A tryptophan on a β-strand, in a patch of aromatic and methionine side chains, was the most distinctive residue of this site. The target was a DUF1579 domain-containing protein from an unclassified Sphingomonas, possibly just one domain of it, and the binder was a nanobody. All structures and binding effects here were model predictions, and experiments might show otherwise.

Target: MKPLLGRWEAEAVGPDGASTMQCTREFKPVLNGSYIQLSAVWVIGPNRQYEELALFGKGESGLIFHSYTSDGKRSNGVAASALDVDPHAIAFEADMPAGRARMVYWPAGDGAFFFAVESKTKKGWNRFMQHRYTPLPG

Starting nanobody: QVQLVESGGGLVRPGGSLRLSCAASGSIFFINEMGWYRQAPGKQRELVARITREGTADYADSVKGRFTISRDNAKNAVYLQMNSLKPEDTAVYYCNALLWMARLDAYWGQGTQVTVSS

Backbone model:
Amino acid sequence: MKPLLGRWEAEAVGPDGASTMQCTREFKPVLNGSYIQLSAVWVIGPNRQYEELALFGKGESGLIFHSYTSDGKRSNGVAASALDVDPHAIAFEADMPAGRARMVYWPAGDGAFFFAVESKTKKGWNRFMQHRYTPLPG
Amino acid sequence: QVQLVESGGGLVRPGGSLRLSCAASGSIFFINEMGWYRQAPGKQRELVARITREGTADYADSVKGRFTISRDNAKNAVYLQMNSLKPEDTAVYYCNALLWMARLDAYWGQGTQVTVSS
């Protein structure tokens, strides 16, 4: 996860295909370096935002995560491979209420990374979104 | 909250046609897949058709060639054109949408009755 450490921003078209959405993700070591914390914010309109707080730590078979969102919901998952996306991808999979999801990070050039979310299908992975995150000064 | 509002159900004779509509409203979410499921009396809910945001459609074998799914991304709406209807198509039809905002969730409409009878 070291390439993801720091503060990052993306600007993207929102889910309605018309609105602009401001996104931030921050990955930092916490609890004496035992975990990496994600703080994500999605500004989806005037006075409307969605937040996620997650912890990534070592499990029995690799990294695991636990995630909490501002709508009061939770999820958890495990590190996974996404070589179909990029040789340097950092990915996580989770069983969620609507099926299995994959969150994938990979280099976008110029110190940026792509972040994508995908759902499992019979034919592979169906991508919900892809955002390009650029570094924020720390 | 997201709400899914269905319309277009009703009573039709065998061989007839109906068009179902469903629109999503409420909080902005990443809506990727939308679709239709149905549940006949005494049976489990089954997939009828689904369509990705990019327009890739998938159908149950029992409706291929008779039903067509489409969507309007600007309206967050999905449509099911049902042709050559059979008594076996009688069911409550439910609109479904898959949404992402830090987790993957499914939302369902209240259902609309389709009855195919002589």
């Amino acid at each position: 996860m070291k390439p993801l450490l720091g503060r990052w921003e993306a600007e993207a078209v929102g889910p309605d295909g018309a609105s602009t959405m401001q996104c931030t993700r921050e990955f930092k070591p916490v609890l004496n370096g035992s975990y990496i914390q994600l703080s994500a914010v999605w500004v989806i309109g005037p006075n409307r935002q969605y937040e996620e707080l997650a912890l990534f730590g070592k499990g029995e078979s690799g990294l695991i995560f636990h995630s909490y969102t501002s709508d009061g919901k939770r999820s958890n998952g495990v590190a996974a491979s996404a070589l179909d996306v990029d040789p340097h991808a950092i990915a996580f999979e989770a069983d969620m209420p609507a099926g299995r999801a994959r969150m994938v990070y990979w280099p976008a050039g110029d110190g940026a990374f792509f972040f994508a979310v995908e759902s499992k299908t019979k034919k592979g992975w169906n991508r919900f979104m892809q955002h390009r995150y650029t570094p924020l000064p720390g | 909250q997201v709400q899914l509002v269905e319309s277009g159900g009703g009573l039709v004779r065998p061989g007839g046609s109906l068009r179902l509509s469903c629109a999503a409203s409420g909080s902005i979410f990443f809506i990727n897949e939308m679709g239709w499921y149905r549940q006949a009396p005494g049976k489990q809910r089954e997939l009828v058709a689904r369509i990705t945001r990019e327009g890739t459609a998938d159908y149950a074998d029992s409706v291929k060639g008779r039903f067509t799914i489409s969507r309007d991304n600007a309206k967050n709406a999905v449509y099911l054109q049902m042709n050559s209807l059979k008594p076996e198509d009688t069911a409550v039809y439910y609109c479904n949408a898959l949404l992402w905002m830090a987790r993957l969730d499914a939302y369902w409409g209240q259902g609309t009755q389709v009855t195919v009878s002589s």

Numbering is sequential along each chain, with no antibody scheme. Changed residues are always the nanobody's, and the residues they touch are the target's.

Step 1 made three CDR3 changes: leucine 98 to isoleucine, arginine 103 to glutamate and leucine 104 to tyrosine. Leu98 had grazed Ala98, Arg103 had lain against Lys73 and Pro97 and bonded to Arg74's backbone, and Leu104 had nestled among Met96, Ala98, Ala101 and Phe128. The variant ranked worse and was dropped. Its placement was uncertain; tyrosine may have been too bulky for the leucine's niche.

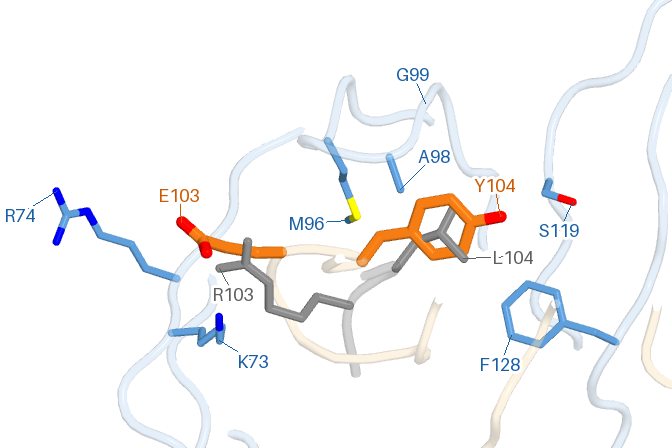
Positions 103 and 104 near Lys73, Met96 and Phe128, with old side chains gray, new ones orange and target residues blue. In every panel, a dashed line is a polar contact in that particular model; the description keeps to bonds found in a majority of the models.

Step 2 changed methionine 101 to arginine in CDR3, where methionine had touched Trp42 and Tyr50. The modelled interface improved, and this became the parent sequence. Arginine kept the packing and backbone hydrogen bond with Tyr50 and added a salt bridge to Asp71, a plausible source of the gain. Binder Phe29 now met Trp42 and Tyr50.

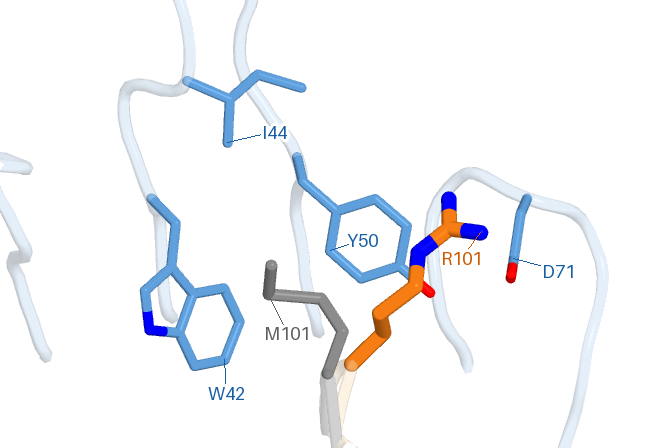
Methionine 101 to arginine, with Trp42, Tyr50 and Asp71.

Step 3 combined phenylalanine 30 to methionine and asparagine 32 to glycine in CDR1 with arginine 103 to isoleucine. Phe30 had contacted Met21, Trp42 and Met129, Asn32 had bonded to Ser119, and Arg103 to Arg74's backbone. The design ranked worse. No reliable pose emerged, perhaps because two hydrogen-bonding side chains disappeared together.

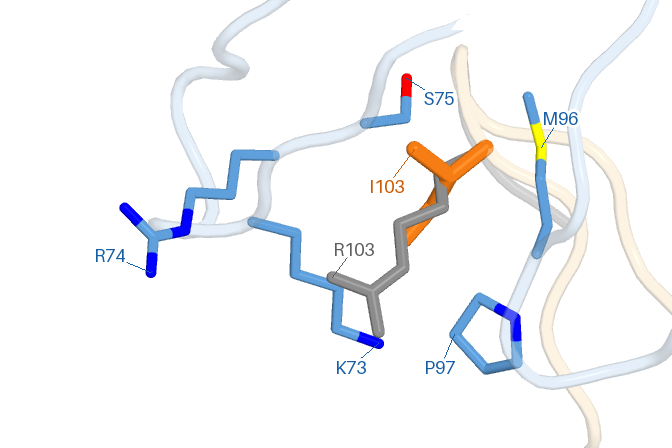
Arginine 103 to isoleucine, with Lys73, Arg74 and Pro97.

Step 4 changed only asparagine 32 to aspartate, at the contact with Ser119 and Phe128. This was predicted to be very damaging. The nanobody could not be placed with confidence, suggesting that these surroundings accommodated the charge poorly.

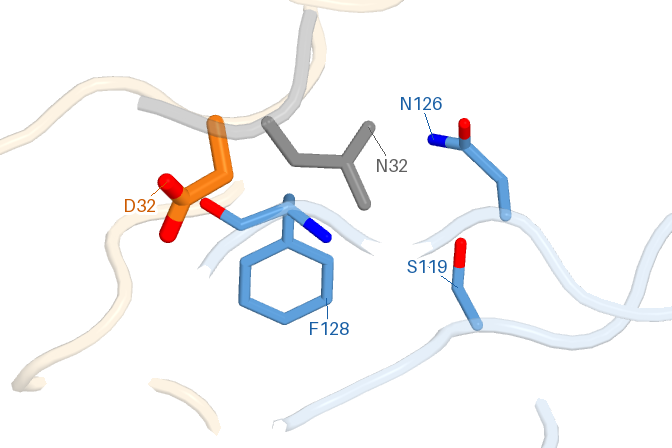
Asparagine 32 to aspartate, with Ser119, Asn126 and Phe128.

Step 5 took isoleucine 28 to valine in CDR1, arginine 53 to tyrosine in CDR2 and aspartate 105 to tyrosine in CDR3. Ile28 had rested on Pro15, Arg53 had brushed Val13, Gly17 and Phe128, and Asp105 had paired with Lys73. The variant ranked far worse. It had no dependable pose, and losing the salt bridge may have contributed.

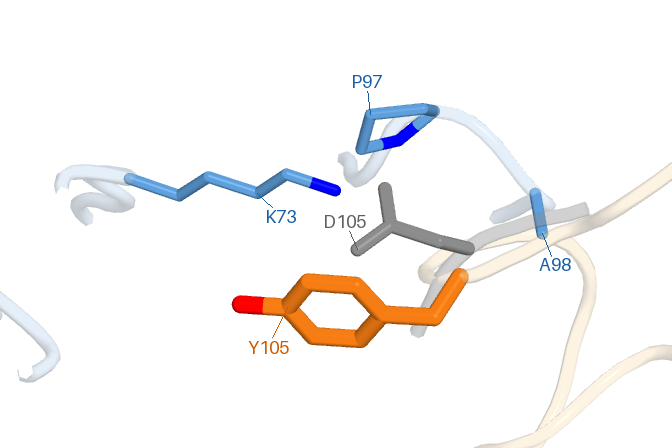
Aspartate 105 to tyrosine, overlaid on the parent's pose near Lys73 and Pro97.

Step 6 joined phenylalanine 30 to valine, asparagine 32 to aspartate and, in CDR3, alanine 102 to glycine. Phe30 had covered Met21 and Trp42, Asn32 had bonded to Ser119, and Ala102 had met Trp42 and Glu52. The modelled interaction got much stronger, giving a new parent sequence. Val30 packed against Phe128 and Met129, Asp32 bonded to both Ser119 and Asn126, and Gly102 made only faint contact. Since aspartate alone had been damaging, the smaller residues probably let the loops settle in a way that suited it.

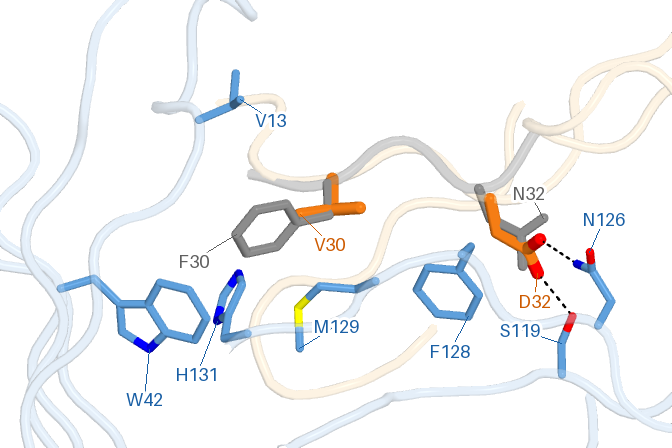
Valine 30 and aspartate 32, with Ser119, Asn126, Phe128 and Met129.

Step 7 tried valine 30 to isoleucine, arginine 101 to glycine and leucine 104 to methionine. Val30 had touched Phe128 and Met129, Arg101 Tyr50, and Leu104 Met96, Ala98 and Phe128. The modelled interface deteriorated sharply. Ile30 and Met104 retained those partners, while Gly101 kept only its backbone bond, making lost packing on Tyr50 a possible cause.

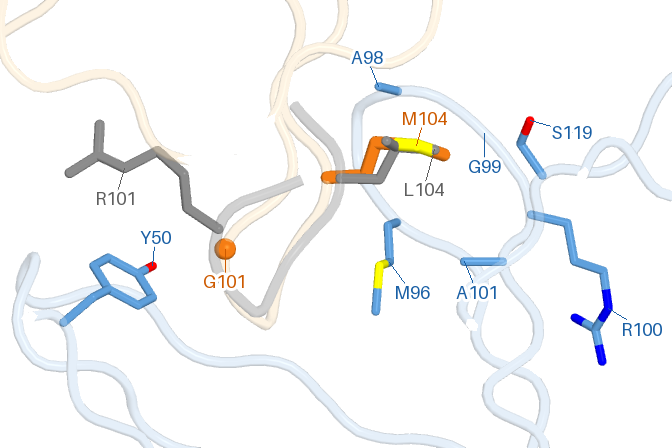
Methionine 104 and glycine 101, with Tyr50, Met96 and Ala98.

Step 8 changed tryptophan 100 to tyrosine, arginine 103 to isoleucine and aspartate 105 to leucine, all in CDR3. Trp100 had sat among Trp42, Phe115, Val117, Phe128 and Met129, and the other two against Lys73. A much weaker binder was expected. The pose became uncertain, plausibly because the central ring shrank as two polar contacts vanished.

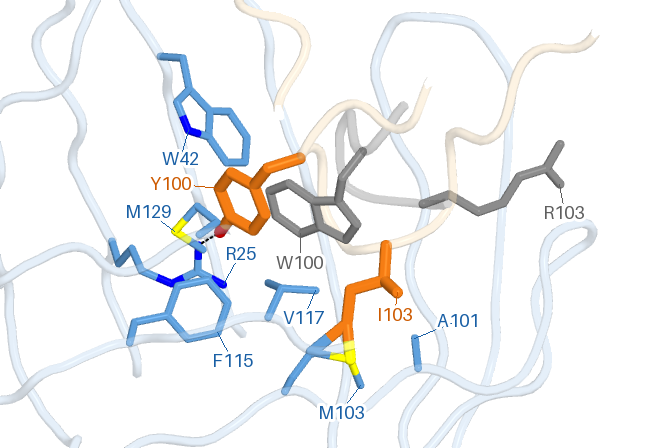
Tyrosine 100 and isoleucine 103, with Trp42, Phe115 and Val117.

Step 9 brought phenylalanine 29 to tyrosine in CDR1, glutamate 54 to glutamine in CDR2 and arginine 101 to phenylalanine. Phe29 had contacted Trp42, Ile44 and Tyr50, Glu54 had skimmed Arg127, and Arg101 had lain on Tyr50. This ranked worse. Phe101 held Tyr50 and Gln54 bonded to Arg127's backbone, but Tyr29 packed only on Met21, possibly because its hydroxyl fitted the old site poorly.

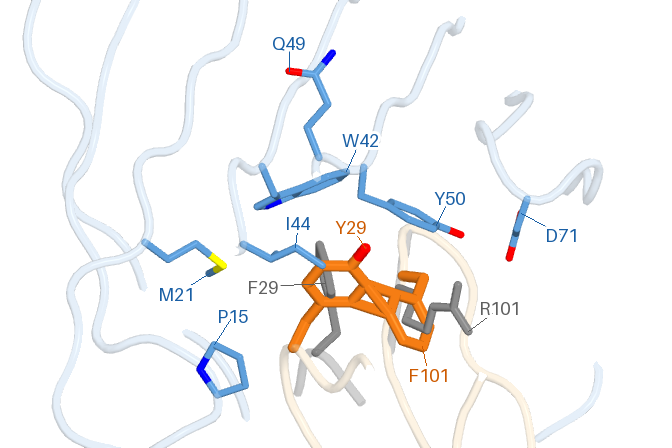
Tyrosine 29 and phenylalanine 101, with Met21, Trp42 and Tyr50.

Step 10 changed serine 27 to alanine in CDR1, with arginine 103 to glutamate and tyrosine 107 to phenylalanine in CDR3. Ser27 had hardly reached Arg48, Arg103 had bonded to Arg74's backbone, and Tyr107 to Lys73. The set was predicted to be highly damaging. No clear pose remained; neither CDR3 replacement could be expected to keep the old bond.

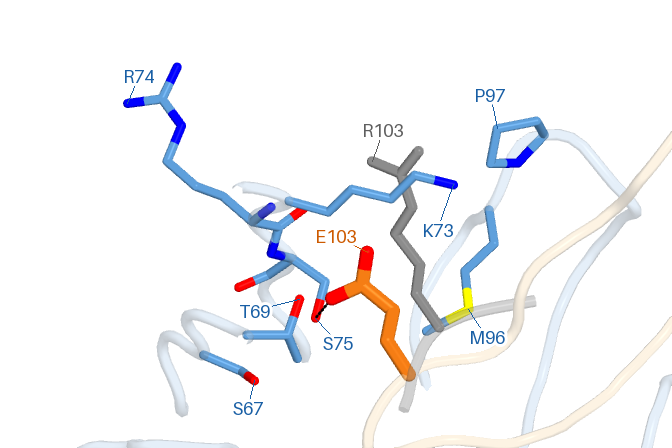
Arginine 103 to glutamate, with Lys73, Arg74 and Met96.

Step 11 altered CDR1: isoleucine 28 to tryptophan, valine 30 to leucine and aspartate 32 to arginine. Ile28 had grazed Pro15, Val30 had met Phe128 and Met129, and Asp32 had bridged Ser119 and Asn126. The modelled interaction got much weaker. Trp28 reached Met21, Ile44 and Tyr50, but Leu30 lost Phe128 and Arg32 lost Asn126, so the added bulk may have unsettled the loop.

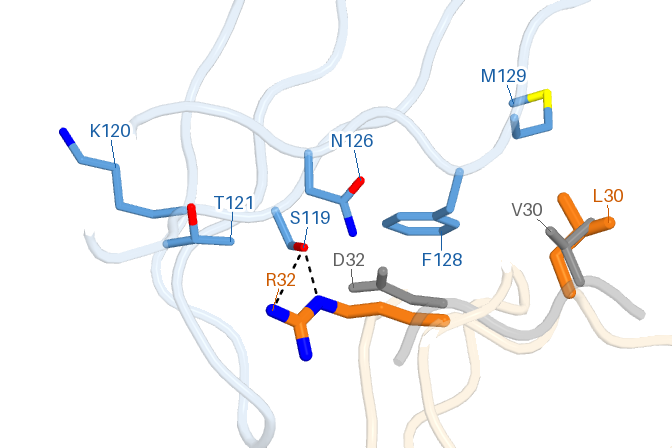
Arginine 32 and leucine 30, with Ser119, Asn126 and Met129.

Step 12 combined arginine 53 to lysine, arginine 101 to glycine and aspartate 105 to glutamate, whose partners had been Phe128, Tyr50 and Lys73 respectively. It ranked far worse. Lys53 gained a bond to Phe128's backbone and Glu105 kept the salt bridge, but packing on Tyr50 and binder Tyr107's bond to Lys73 were lost, perhaps outweighing that gain.

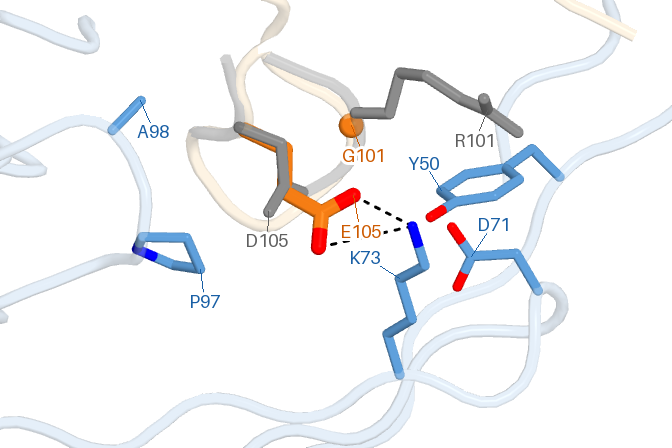
Glutamate 105 and glycine 101, with Tyr50 and Lys73.

Step 13 changed aspartate 58 to tyrosine in CDR2, glycine 102 to tyrosine and leucine 104 to tyrosine. Asp58 had no lasting contact, Gly102 had lain near Glu52 and Met96, and Leu104 against Met96, Ala98 and Phe128. The variant was expected to be a far weaker binder. It lacked a trustworthy pose, possibly because two rings crowded CDR3.

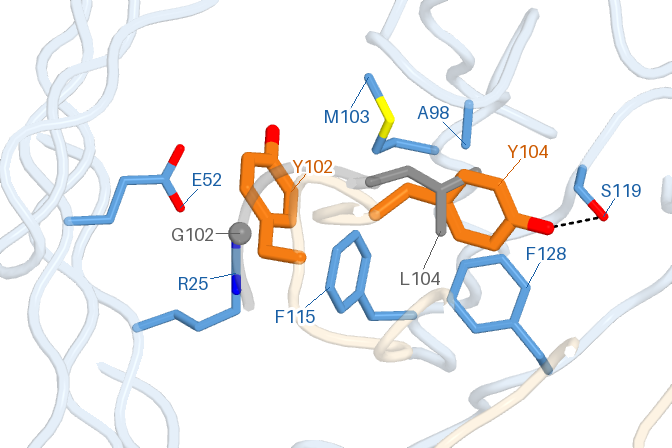
Tyrosines 102 and 104, with Glu52, Ala98 and Phe128.

Step 14 changed alanine 106 to glutamate, at a light CDR3 contact with Ala98. The modelled interface deteriorated greatly. Glutamate touched Pro97 and bonded to Ala98's backbone, but the nanobody shifted, pulling its Phe29 off Trp42 and its Val30 off Phe128 and Met129. The local gain apparently cost more valuable packing elsewhere.

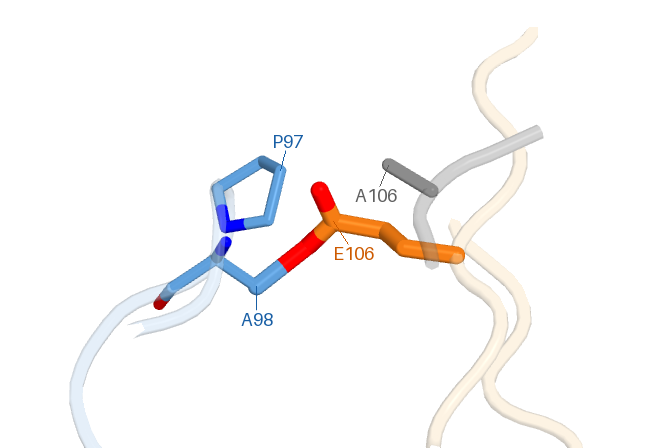
Alanine 106 to glutamate, with Pro97 and Ala98.

Step 15 tried serine 27 to glycine, arginine 101 to phenylalanine and glycine 102 to alanine. Ser27 had brushed Arg48, Arg101 had held Tyr50, and Gly102 had skimmed Glu52 and Met96. This ranked far worse. In a shifted pose, Phe101 left Tyr50 for Val117 and binder Phe29 lost Trp42, which likely explained much of the decline.

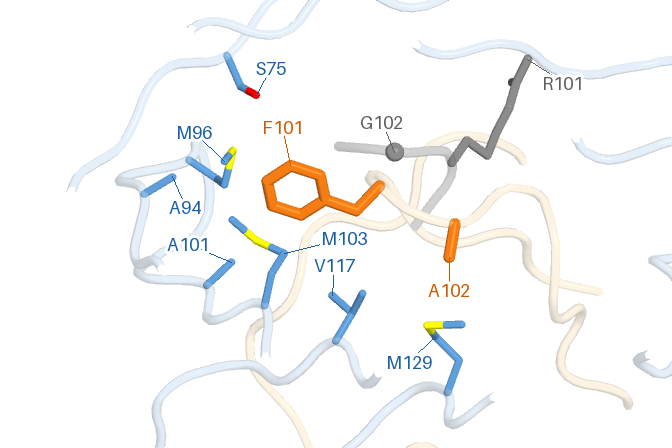
Phenylalanine 101 and alanine 102, with Met96, Val117 and Met129.

Step 16 changed tyrosine 107 to asparagine, where tyrosine had bonded to Lys73. The change was predicted to be severely damaging. Placement was unreliable; asparagine may have been too short to reach the lysine, or the ring may have supported the loop.

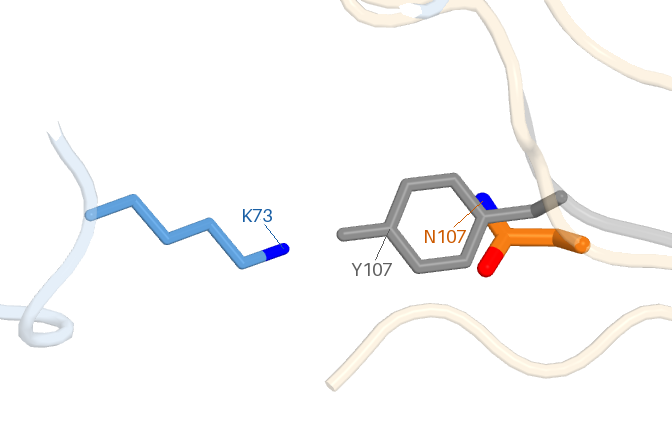
Tyrosine 107 to asparagine, overlaid on the parent's pose beside Lys73.

Step 17 combined glutamate 33 to glutamine in CDR1, arginine 53 to valine and aspartate 105 to glutamate. Glu33 had grazed Thr121, Arg53 had packed on Phe128, and Asp105 had paired with Lys73. The set was predicted to be advantageous and became the parent sequence. The pose shifted: Gln33 bonded to Asn126 and touched Phe128, while binder Val53 and Val30 met Val13. These contacts may have offset Asp32's lost bond to Ser119 and Glu105's trade of a salt bridge for like-charged Asp71.

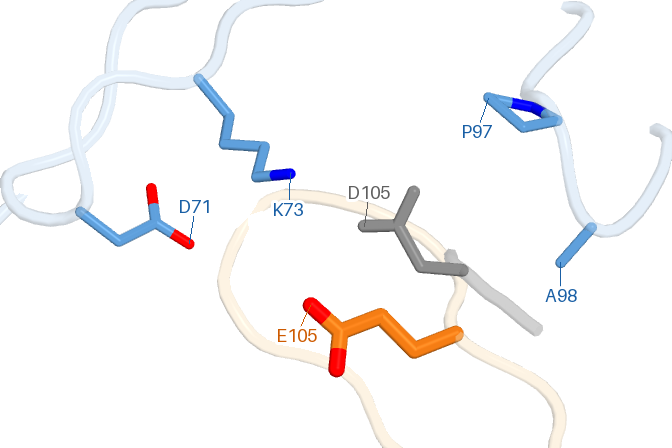
Aspartate 105 to glutamate, with Asp71 and Lys73.

Step 18 changed valine 30 to tyrosine, leucine 99 to tyrosine in CDR3 and tryptophan 100 to glutamate. Val30 had touched Val13, Leu99 had brushed Phe128, and Trp100 had contacted six nonpolar residues. The modelled interaction got far weaker. Tyr30 bonded to Val13's backbone and Tyr99 made little contact, while Glu100 retained only Val117 and Phe128, probably a poor place for a charge.

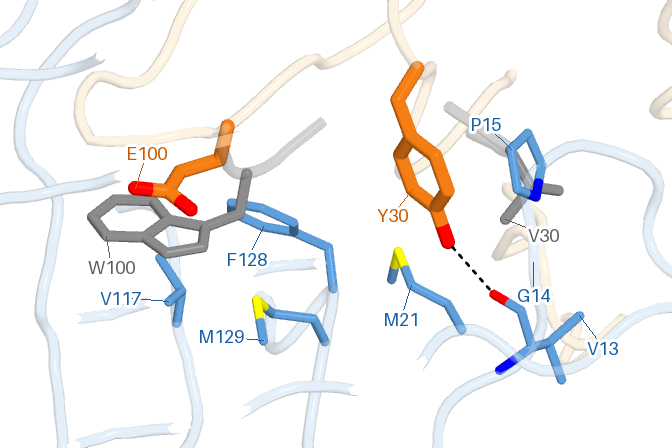
Glutamate 100 and tyrosine 30, with Val13, Val117 and Phe128.

The best design came from step 17 and carried the changes of steps 2 and 6 too. It ranked far better than the start, with a confidently predicted interface.

Final nanobody: QVQLVESGGGLVRPGGSLRLSCAASGSIFVIDQMGWYRQAPGKQRELVARITVEGTADYADSVKGRFTISRDNAKNAVYLQMNSLKPEDTAVYYCNALLWRGRLEAYWGQGTQVTVSS

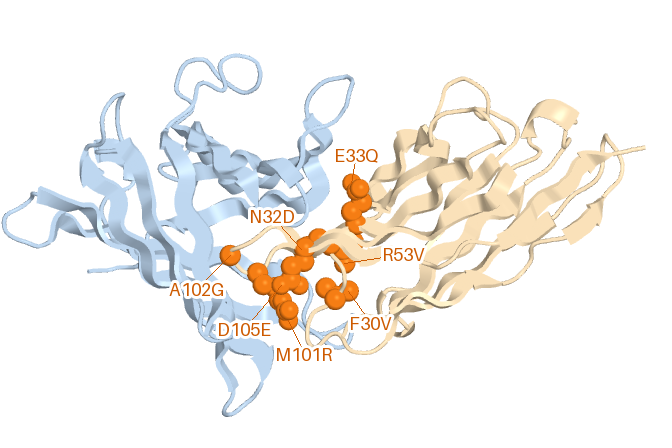
The final complex, target pale blue and nanobody pale orange, with side chains differing from the start as orange spheres.

Overall, the predictions favored a hydrophobic center: binder Trp100 against the target's Met96, Met103, Phe115, Val117, Phe128 and Met129, binder Leu104 beside Ala98 and Phe128, and binder Phe29 on Trp42, Ile44 and Tyr50. Around it they favored arginine at 101 on Tyr50, arginine at 103 reaching Thr69 and Asp71, and tyrosine at 107. Small residues at 30 and 102 with aspartate at 32, and glutamine at 33 with valine at 53 and glutamate at 105, were supported only as sets. The predictions argued against glutamate at 106 and asparagine at 107 and, less certainly because other changes came along, against replacing Trp100 or either CDR3 arginine, or putting tyrosine at 102 or 104.